Student: The target is an abasic site processing protein from Burkholderiaceae, possibly just one domain of it, and the binder is a 64-residue minibinder.

Target sequence: MPRRHIPPGVKVFDTTNAHSESMEQKRSFSGAWKNLQFCLIPCQTFFEPNYESGKAVRWKIGLANGDPLAIAGLWRSWKEVDGSHTLAITMLTVNSDEHPLMNRFHKPGDEKRSVVIVPPTGHGDWLSCRSIDEARAFLQLYPAEAMHAEPFPLPPRKPKVVVDDDPQTSLIE

Starting binder: VWLDQKGILIIPQEKKNGVKVIDVDIRRKGDKLVVTITIRTPEGIEIITVEYSPDDPNLVIIIN

Predicted starting complex, target first:
Amino acid sequence: MPRRHIPPGVKVFDTTNAHSESMEQKRSFSGAWKNLQFCLIPCQTFFEPNYESGKAVRWKIGLANGDPLAIAGLWRSWKEVDGSHTLAITMLTVNSDEHPLMNRFHKPGDEKRSVVIVPPTGHGDWLSCRSIDEARAFLQLYPAEAMHAEPFPLPPRKPKVVVDDDPQTSLIE
Amino acid sequence: VWLDQKGILIIPQEKKNGVKVIDVDIRRKGDKLVVTITIRTPEGIEIITVEYSPDDPNLVIIIN
């Protein structure tokens, strides 16, 4: 059976976030969820904004042991009028108001959300779920003590070279 | 949520009898991720290894 990295003619769009508690009632997510269209999204870390200082500061979040993690997702695909295929990916989230790490992100007063991190021993089982009830068992918060987060602000933007500048005049944008 | 690197694993909507993903191992190799997929098929165990870097396009692995 052939396996492919990226099939020809497939466009991949950025992921969105889906609230797992309500996705069955939302038209945009119900088909993928009902049809068990599951994926894993591997990453070393992910990022969330922290506002504890009074302004948005990007934080880097990952596993405390330094291993890569996998986020539970849904996929949807359709055929465009030109015959090409489009693939859209949605990351599943759960409420994290009571999670001592993941409740530290997003604006004060907003509902807190966490992506669903699938434990390494469950990666195959997630992809092979045979029912919605089986899949719901994965929609859990990852233990805060097994996670690590630290400030990781974006670097300052580099000054641009002024295209029409005389080298002697030295300008900074 | 922002990600520093993406890899996407997808099972086709119709699942074939006798084919099952039994493990997906994800390891770091420098700035790359190495994804090793173990699949049980009627002919036996198949293993697929894919390396993924931050400069690559989004990775899509489809198991048919």

What is the site like?

Tutor: It is largely hydrophobic, with exposed backbone at target Leu40 and Phe47 and a nearby helix carrying His123 and Leu127. All structures and outcomes here are inferred from computational predictions, not measured.

Student: The first candidate has Leu3Phe, Gln13Asn, Glu46Lys and Ile48Thr. Binder Leu3 touches target Cys43 and Phe46, Gln13 meets target Asn35, and Glu46 and Ile48 contact target Arg3, the former through a salt bridge. How would binding shift?

Tutor: It would probably strengthen, so this becomes the baseline, the design that substitutions build on and are compared with. In a shifted pose, Phe3 meets target Ile41, Cys43 and Met91, and Asn13 hydrogen-bonds to target Leu36, Phe38, Trp75 and Leu127. These gains may outweigh the lost Arg3 contacts, though no substitution is isolated.

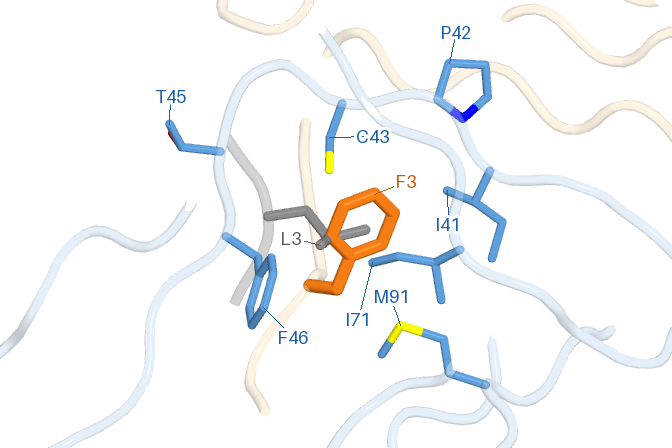
Leu3Phe, with the old side chain gray, the new one orange, and target residues including Ile41, Cys43 and Met91 blue. Only one of the repeated predictions is pictured each time, with dashes for its possible hydrogen bonds; the text follows the consensus of the predictions, so the two can differ.

Student: Binder Ile10 rests on target Cys39 and Ile89, Phe3 sits as described, and Asn64 has no steady partner. Up, down or flat after Phe3Leu, Ile10Val and Asn64Gln?

Tutor: Flat, by prediction, so the baseline stays. The binder moves, Leu3 loses its hold, and Val10 keeps both partners. New contacts elsewhere, including target Phe13, may compensate.

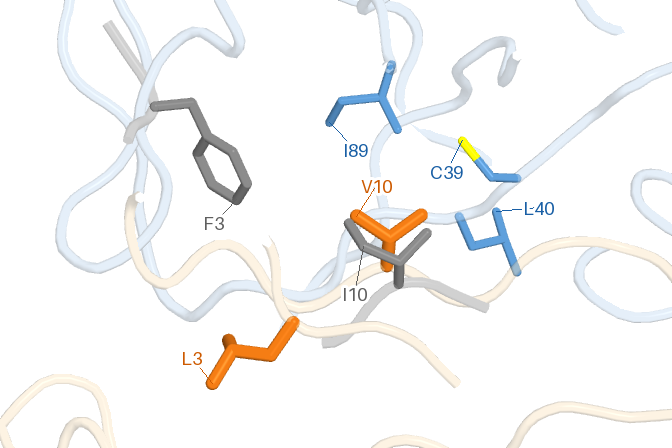
Phe3Leu and Ile10Val near target Cys39, Leu40 and Ile89, with the old binder overlaid on the new pose.

Student: Do Ile10Val, Ile11Arg, Ile26Trp and Leu59Phe push affinity up or down? Binder Ile11 pairs backbones with target Leu40, Ile26 lies against target Pro42, Pro68 and His123, and Leu59 is unengaged.

Tutor: Far down, in the model. Trp26 adds contacts, but the pose changes, Val10 disengages and Arg11 loses the pairing. The added charge or bulk may dislodge the binder's first strand.

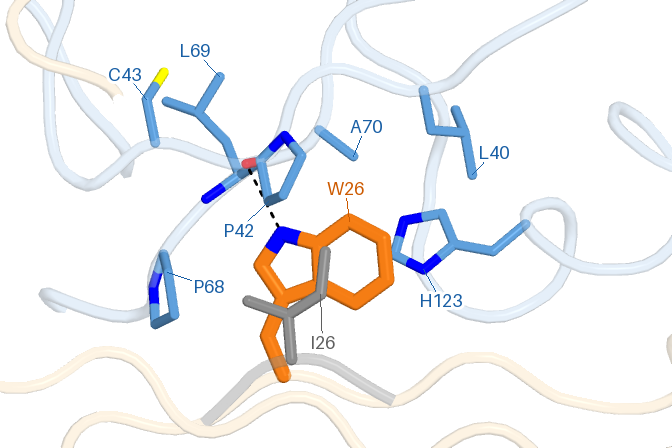
Ile26Trp beside target Pro42, Pro68, Leu69 and His123.

Student: Binder Leu9, Pro12 and Val21 touch target Pro42, Trp75 and Leu127, respectively. How would binding respond to Leu9Ile, Pro12Ala and Val21Thr?

Tutor: It would likely strengthen, and all three enter the baseline. Ile9 and Ala12 keep their partners while Thr21 lets go. As the pose adjusts, binder Asn13 loses some bonds, but Glu14 reaches target Trp75 and Lys15 bonds to target Cys129. Removing proline may let the strand settle differently.

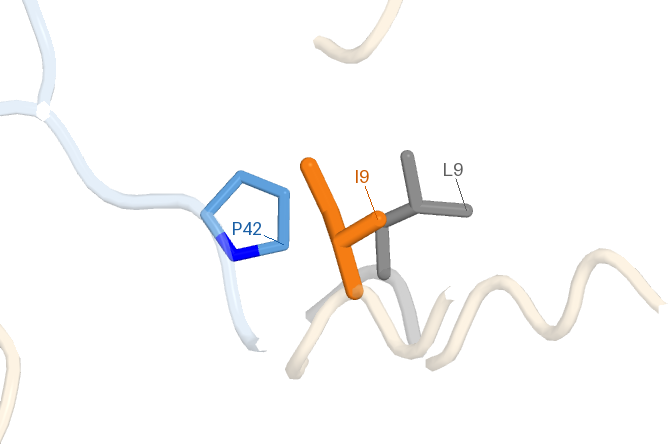
Leu9Ile against target Pro42.

Student: Binder Ala12 touches target Trp75, Asn17 has no partner, and Asn64 grazes target Met1 and Arg3. Up, down or flat with Ala12Ile, Asn17Asp and Asn64Gln?

Tutor: Predicted binding goes down. Ile12 adds target Cys39, but the binder shifts, Lys15 loses its hydrogen bonds, and Ile10 leaves target Leu87. Those losses may matter, though the responsible substitution is unclear.

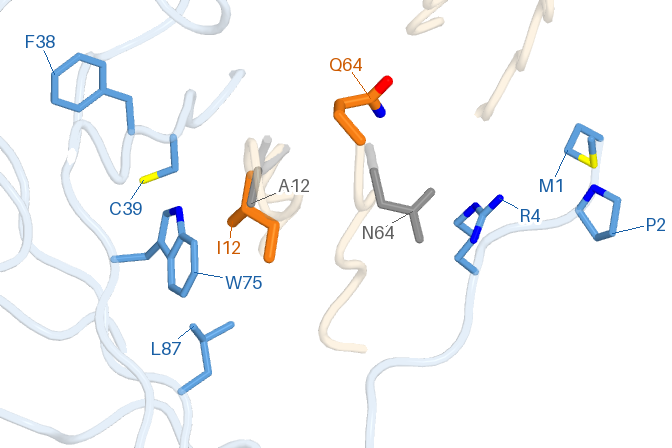
Ala12Ile and Asn64Gln with target Met1, Cys39 and Trp75.

Student: Which way do Glu14Gly, Lys15Asn and Ile62Glu push affinity? Binder Glu14 leans on target Trp75, Lys15 bonds to the backbone of target Leu36 and Cys129, and Ile62 brushes target Arg3.

Tutor: Neither way, the prediction suggests. The loop's contacts fade while binder Asn13 regains bonds to target Leu36 and Phe38, perhaps an even trade.

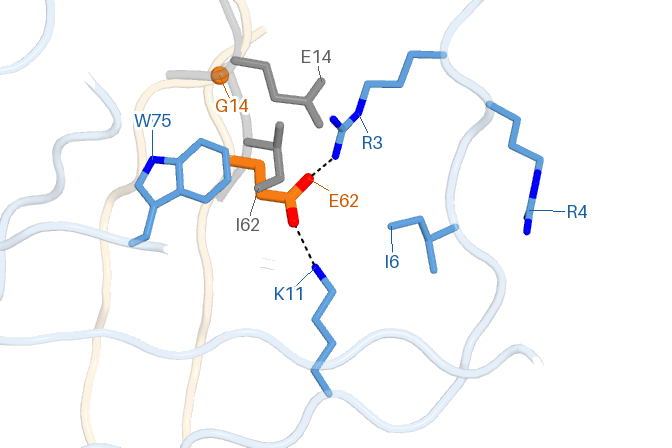
Ile62Glu and Glu14Gly with target Arg3, Lys11 and Trp75.

Student: Binder Trp2 pairs backbones with target Phe47 and touches target Glu48, Pro49 and Arg58. How would binding shift with Trp2Glu, plus Ile9Leu and Ala12Ile beside target Pro42 and Trp75?

Tutor: It would probably not shift. Glu2 keeps the backbone bond and forms a salt bridge with Arg58, which may replace the ring's packing. Leu9 and Ile12 retain the old partners.

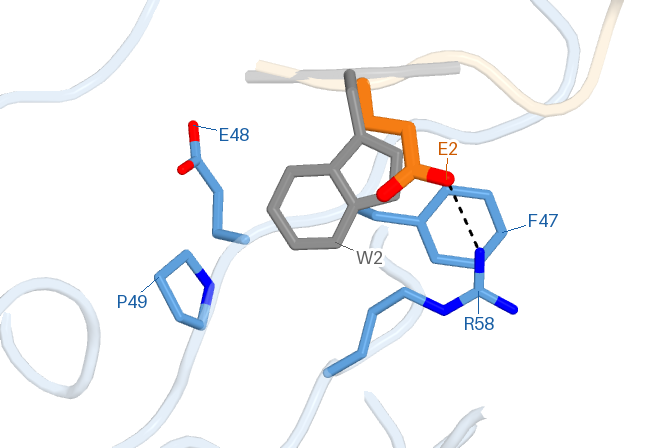
Trp2Glu among target Phe47, Glu48, Pro49 and Arg58.

Student: Up, down or flat for Ile9Leu, Lys15Arg, Ile26Arg and Ile61Glu? Binder Ile9 and Ile26 share target Pro42, Lys15 bonds to target backbone, and Ile61 skims target Arg3.

Tutor: Sharply down, as modelled. Arg26 bonds to the backbone of target Pro68 but leaves Pro42, and the pose moves. A charge probably suits this nonpolar patch poorly, although the other substitutions may contribute.

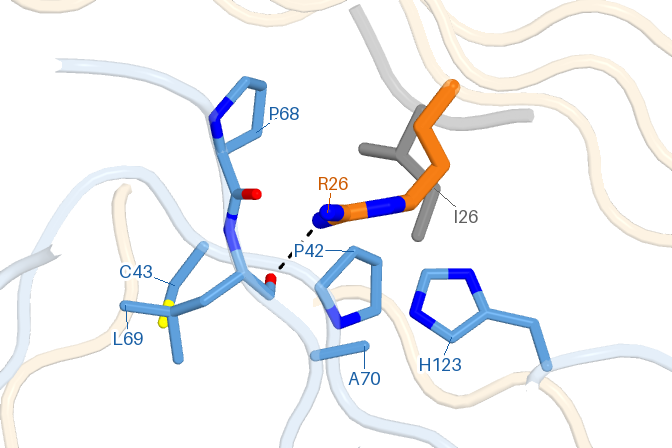
Ile26Arg near target Pro42, Pro68 and His123.

Student: Binder Ile10 nestles among target Cys39, Leu87 and Ile89, Ala12 meets target Trp75, and Ile63 grazes target Leu127. Do Ile10His, Ala12Ile and Ile63Thr raise or lower affinity?

Tutor: They are predicted to lower it greatly. His10 and Ile12 find no stable partners in the altered pose, and the pairing with target Leu40 breaks. Since Ala12Ile also appears in a neutral candidate, polar histidine in a greasy spot is the likelier cause.

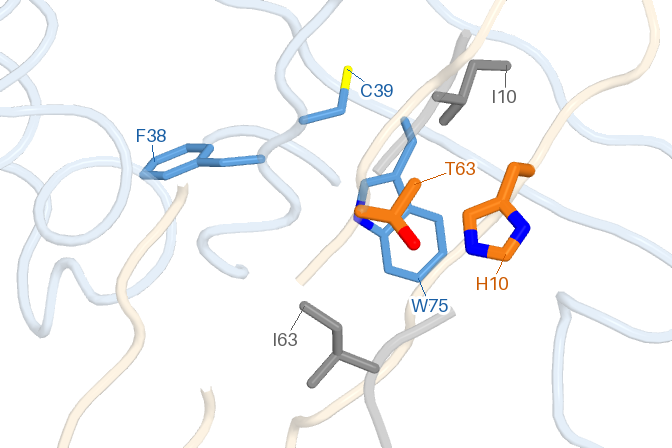
Ile10His and Ile63Thr with target Phe38, Cys39 and Trp75, the old binder overlaid on the new pose.

Student: Binder Phe3 now contacts target Ile41, Cys43, Phe46, Ile71 and Met91. How would binding change with Phe3Leu, alongside Ile9Leu, Ala12Ile and, at a position without contacts, Glu43Lys?

Tutor: It would likely stay level. Leu3 reaches only Cys43 and Met91, while Leu9 and Ile12 hold target Pro42 and Trp75. A smaller hydrophobic residue apparently suffices at position 3.

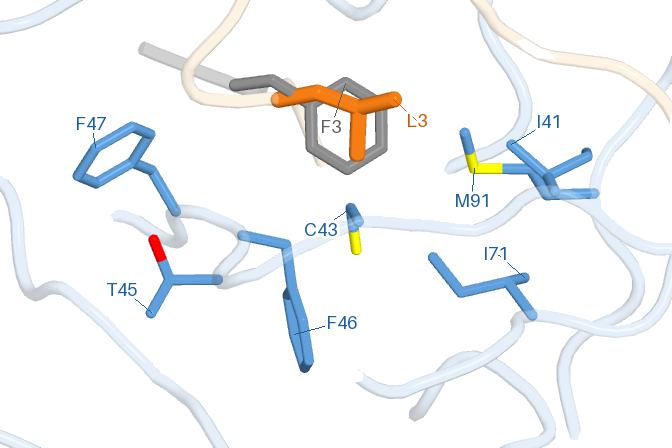
Phe3Leu among target Ile41, Cys43, Phe46 and Met91.

Student: Binder Leu33 lies against target Pro42, Cys43, Gln44 and Pro68, with Ile10 in its hydrophobic patch and Ala12 on target Trp75. Up, down or flat after Ile10Ser, Ala12Thr and Leu33Met?

Tutor: Far down, by prediction. Ser10 hydrogen-bonds to target Phe38 and Trp75, Thr12 detaches, and Met33 keeps only Pro68. Target Leu40 pairs with binder Ile9 instead of Ile11, suggesting that the strand slips without its hydrophobic anchor.

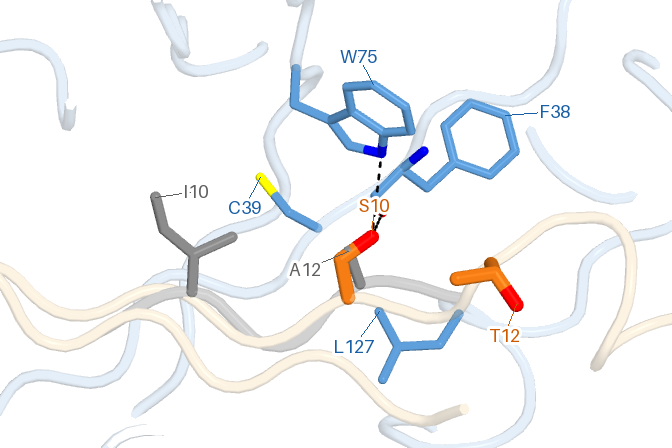
Ile10Ser and Ala12Thr near target Phe38, Cys39 and Trp75, with the old binder superimposed on the new pose.

Student: Where do Glu14Gln, Asn17Ile and Leu33Phe send affinity? Binder Glu14 touches target Trp75, Asn17 is free, and Leu33 covers the patch around target Pro42.

Tutor: Down, in the model. Ile17 gains target Ser128, but Gln14 loosens and Phe33 loses Pro42. The ring may fit that surface less well than leucine.

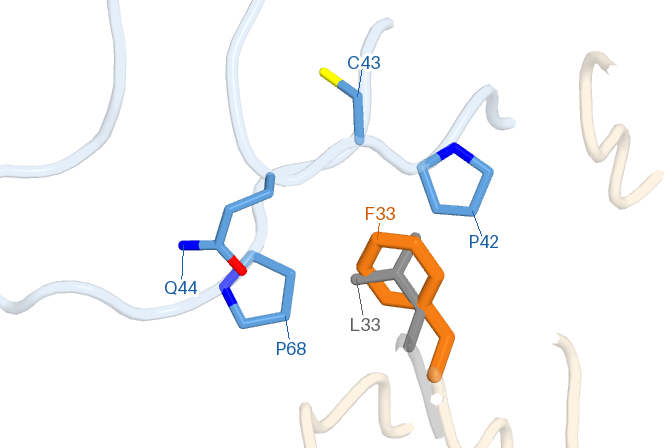
Leu33Phe beside target Pro42, Cys43, Gln44 and Pro68.

Student: Binder Asp4 rests on target Phe47 and Ala12 on target Trp75, while Ile37 lacks a partner. How would binding shift with Asp4Trp, Ala12Val and Ile37Tyr?

Tutor: It would likely weaken a great deal. Trp4 moves to target Gln44 and Thr45, Val12 keeps Trp75, and Tyr37 finds target Pro2. Binder Asn13 loses its backbone pairing, but so it does in neutral candidates, and the contacts don't explain so large a drop.

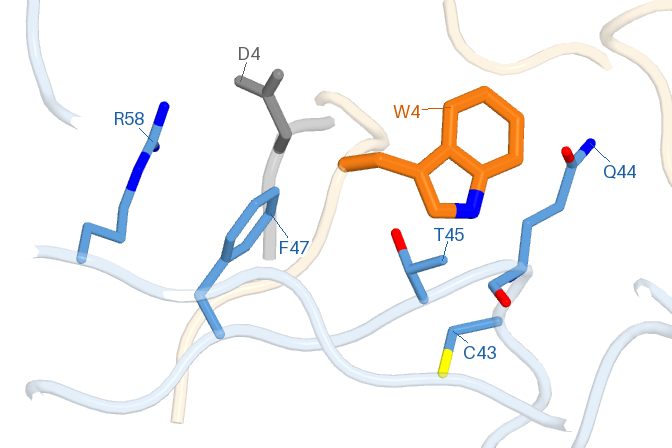
Asp4Trp near target Gln44, Thr45 and Phe47.

Student: Up, down or flat with Phe3Ser, Asp4Leu, Ala12Ser and Asn58Asp? Binder Phe3 fills the pocket by target Met91, Asp4 and Ala12 touch target Phe47 and Trp75, and Asn58 is unengaged.

Tutor: Steeply down, as computed. Ser3 pairs with the Phe47 backbone, Leu4 turns toward Met91, and binder Ile9 takes over target Cys39 and Ile89. The chain seems to slide out of register, perhaps to refill the vacated pocket.

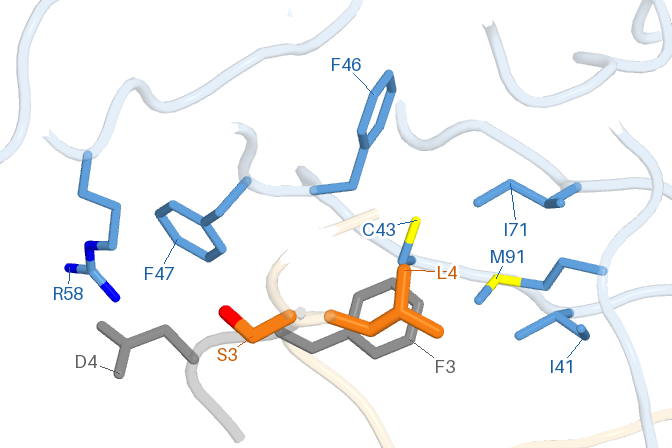
Phe3Ser and Asp4Leu with target Phe46, Phe47 and Met91.

Student: Binder Gln5, Lys20 and Arg27 only graze target Pro42, Met1 and Pro68, respectively. Do Gln5Met, Lys20Met and Arg27Leu move affinity up or down?

Tutor: Neither direction is predicted. The new side chains make glancing contact at most, so extra hydrophobicity at the rim seems to buy little.

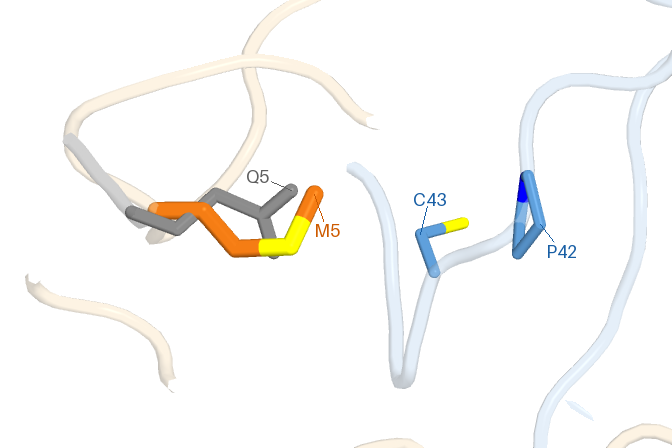
Gln5Met beside target Pro42 and Cys43.

Student: How would binding respond to Glu14Gln, Lys20Ile, Ile26Leu and Leu33Phe? Binder Glu14 meets target Trp75, Lys20 brushes target Met1, and Ile26 and Leu33 share target Pro42 and Pro68.

Tutor: It would probably weaken. Gln14 and Leu26 preserve their contacts, but Phe33 again loses Pro42. That suggests a shape mismatch, though Glu14Gln accompanies it both times.

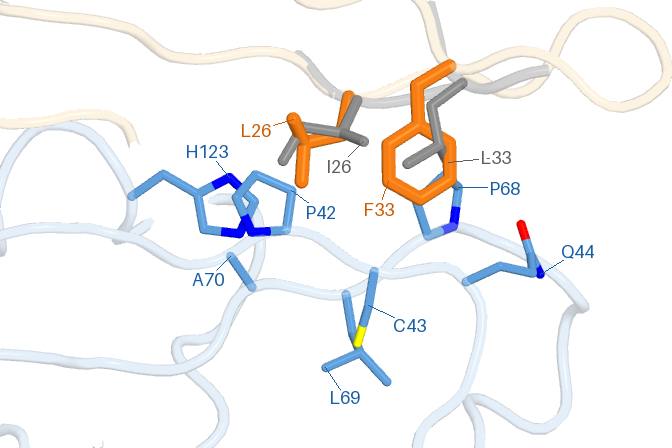
Ile26Leu and Leu33Phe around target Pro42, Pro68 and His123.

Student: Binder Arg28 and Leu33 both touch target Gln44 and Pro68, Lys32's backbone bonds to that glutamine, and Ile61 skims target Arg3. Up, down or flat after Arg28Lys, Lys32Thr, Leu33His and Ile61Trp?

Tutor: Far down, the model says. His33 hydrogen-bonds to Gln44 but gives up target Pro42, while Lys28 and Thr32 lose Gln44. The new polar bond apparently cannot repay those losses.

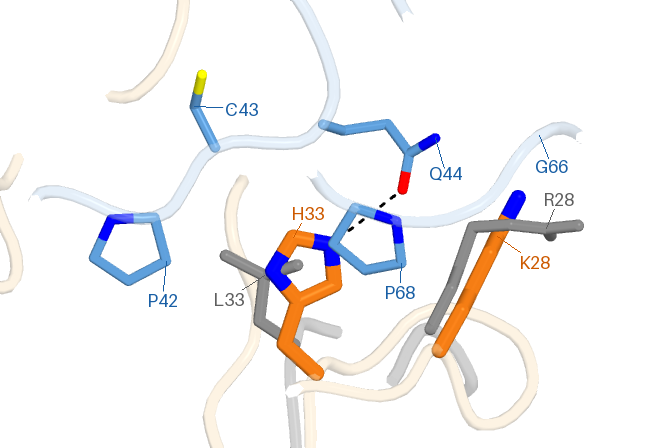
Leu33His and Arg28Lys near target Pro42, Gln44 and Pro68.

Student: Which way do Phe3His, Asn13Asp, Thr41Asn and Ile61Phe push affinity? Binder Phe3 occupies its pocket, Asn13 bonds to the backbone of target Phe38 and Leu127, and Thr41 and Ile61 brush the target's N-terminus.

Tutor: A large fall is expected. His3 keeps most pocket contacts, but Asp13 disengages and the pose shifts. Aspartate lacks asparagine's side-chain hydrogen-bond donor, and histidine is more polar than phenylalanine, so either could contribute.

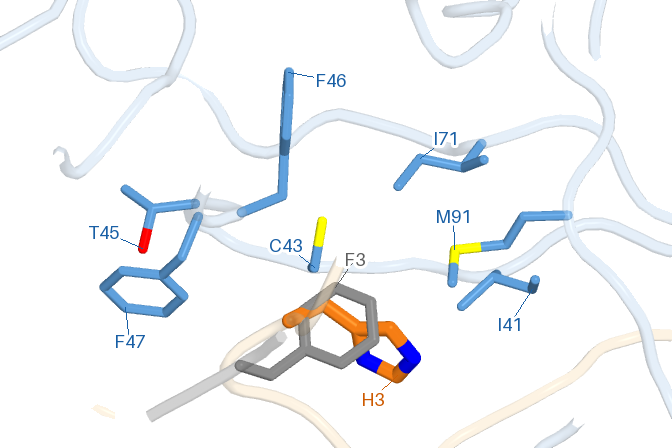
Phe3His among target Ile41, Cys43, Phe46 and Met91.

Student: How would binding shift with Trp2Glu, Phe3Leu, Lys46Arg and Thr48Ile? Binder Trp2 lies by target Phe47 and Arg58, Phe3 is in its pocket, Lys46 grazes target Met1 and Pro2, and Thr48 is free.

Tutor: It would probably hold steady. The pose moves, but Glu2 again bridges to Arg58 and Leu3 touches target Cys43 and Met91. New bonds from binder Asp4 to target Thr45 may help offset the reduced packing.

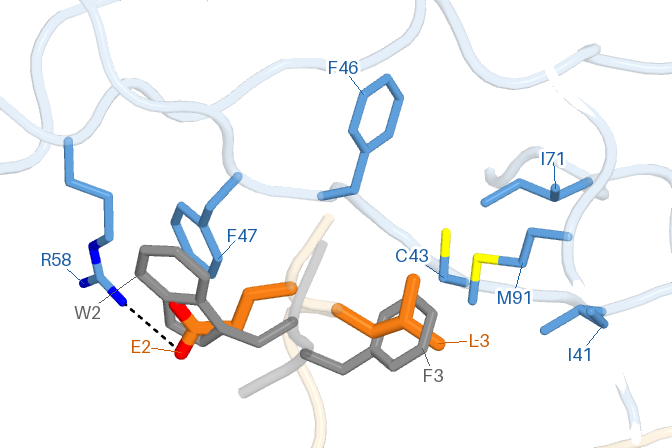
Phe3Leu and Trp2Glu with target Cys43, Phe47, Arg58 and Met91.

Student: Which design is best overall?

Tutor: The fourth candidate, carrying Leu3Phe, Leu9Ile, Pro12Ala, Gln13Asn, Val21Thr, Glu46Lys and Ile48Thr. It is predicted to bind far better than the start, with a confidently modelled interface.

Final binder: VWFDQKGIIIIANEKKNGVKTIDVDIRRKGDKLVVTITIRTPEGIKITTVEYSPDDPNLVIIIN

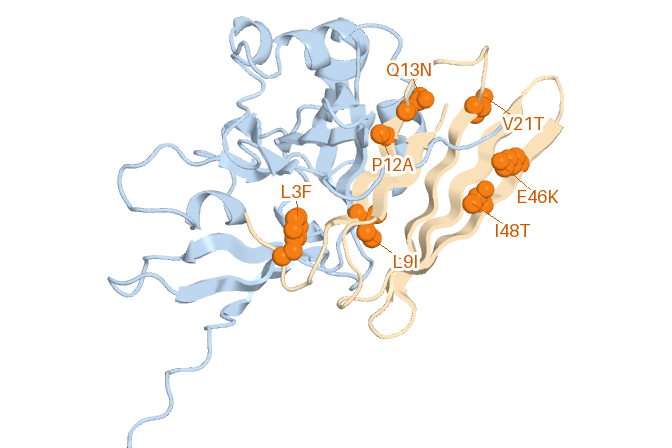
The final complex, with the target pale blue, the binder pale orange, and side chains that differ from the start as orange spheres.

Student: What does this target want from a binder?

Tutor: The predictions favor backbone pairing from binder positions 2, 11 and 13 to target Phe47, Leu40 and Phe38, supported by well-fitted hydrophobic side chains. That means phenylalanine or leucine at 3 by target Met91, isoleucine or perhaps valine at 10 by target Cys39 and Ile89, and isoleucine at 26 with leucine at 33 around target Pro42 and Pro68. Asparagine appears to suit 13, while 2 accepts tryptophan or glutamate beside target Arg58.

They disfavor polar residues at binder positions 3 and 10, arginine at 11, aspartate at 13, arginine or tryptophan at 26, large hydrophobic residues at 4, and replacements at 33 that lose target Pro42. These substitutions all come in groups, so each preference remains an inference.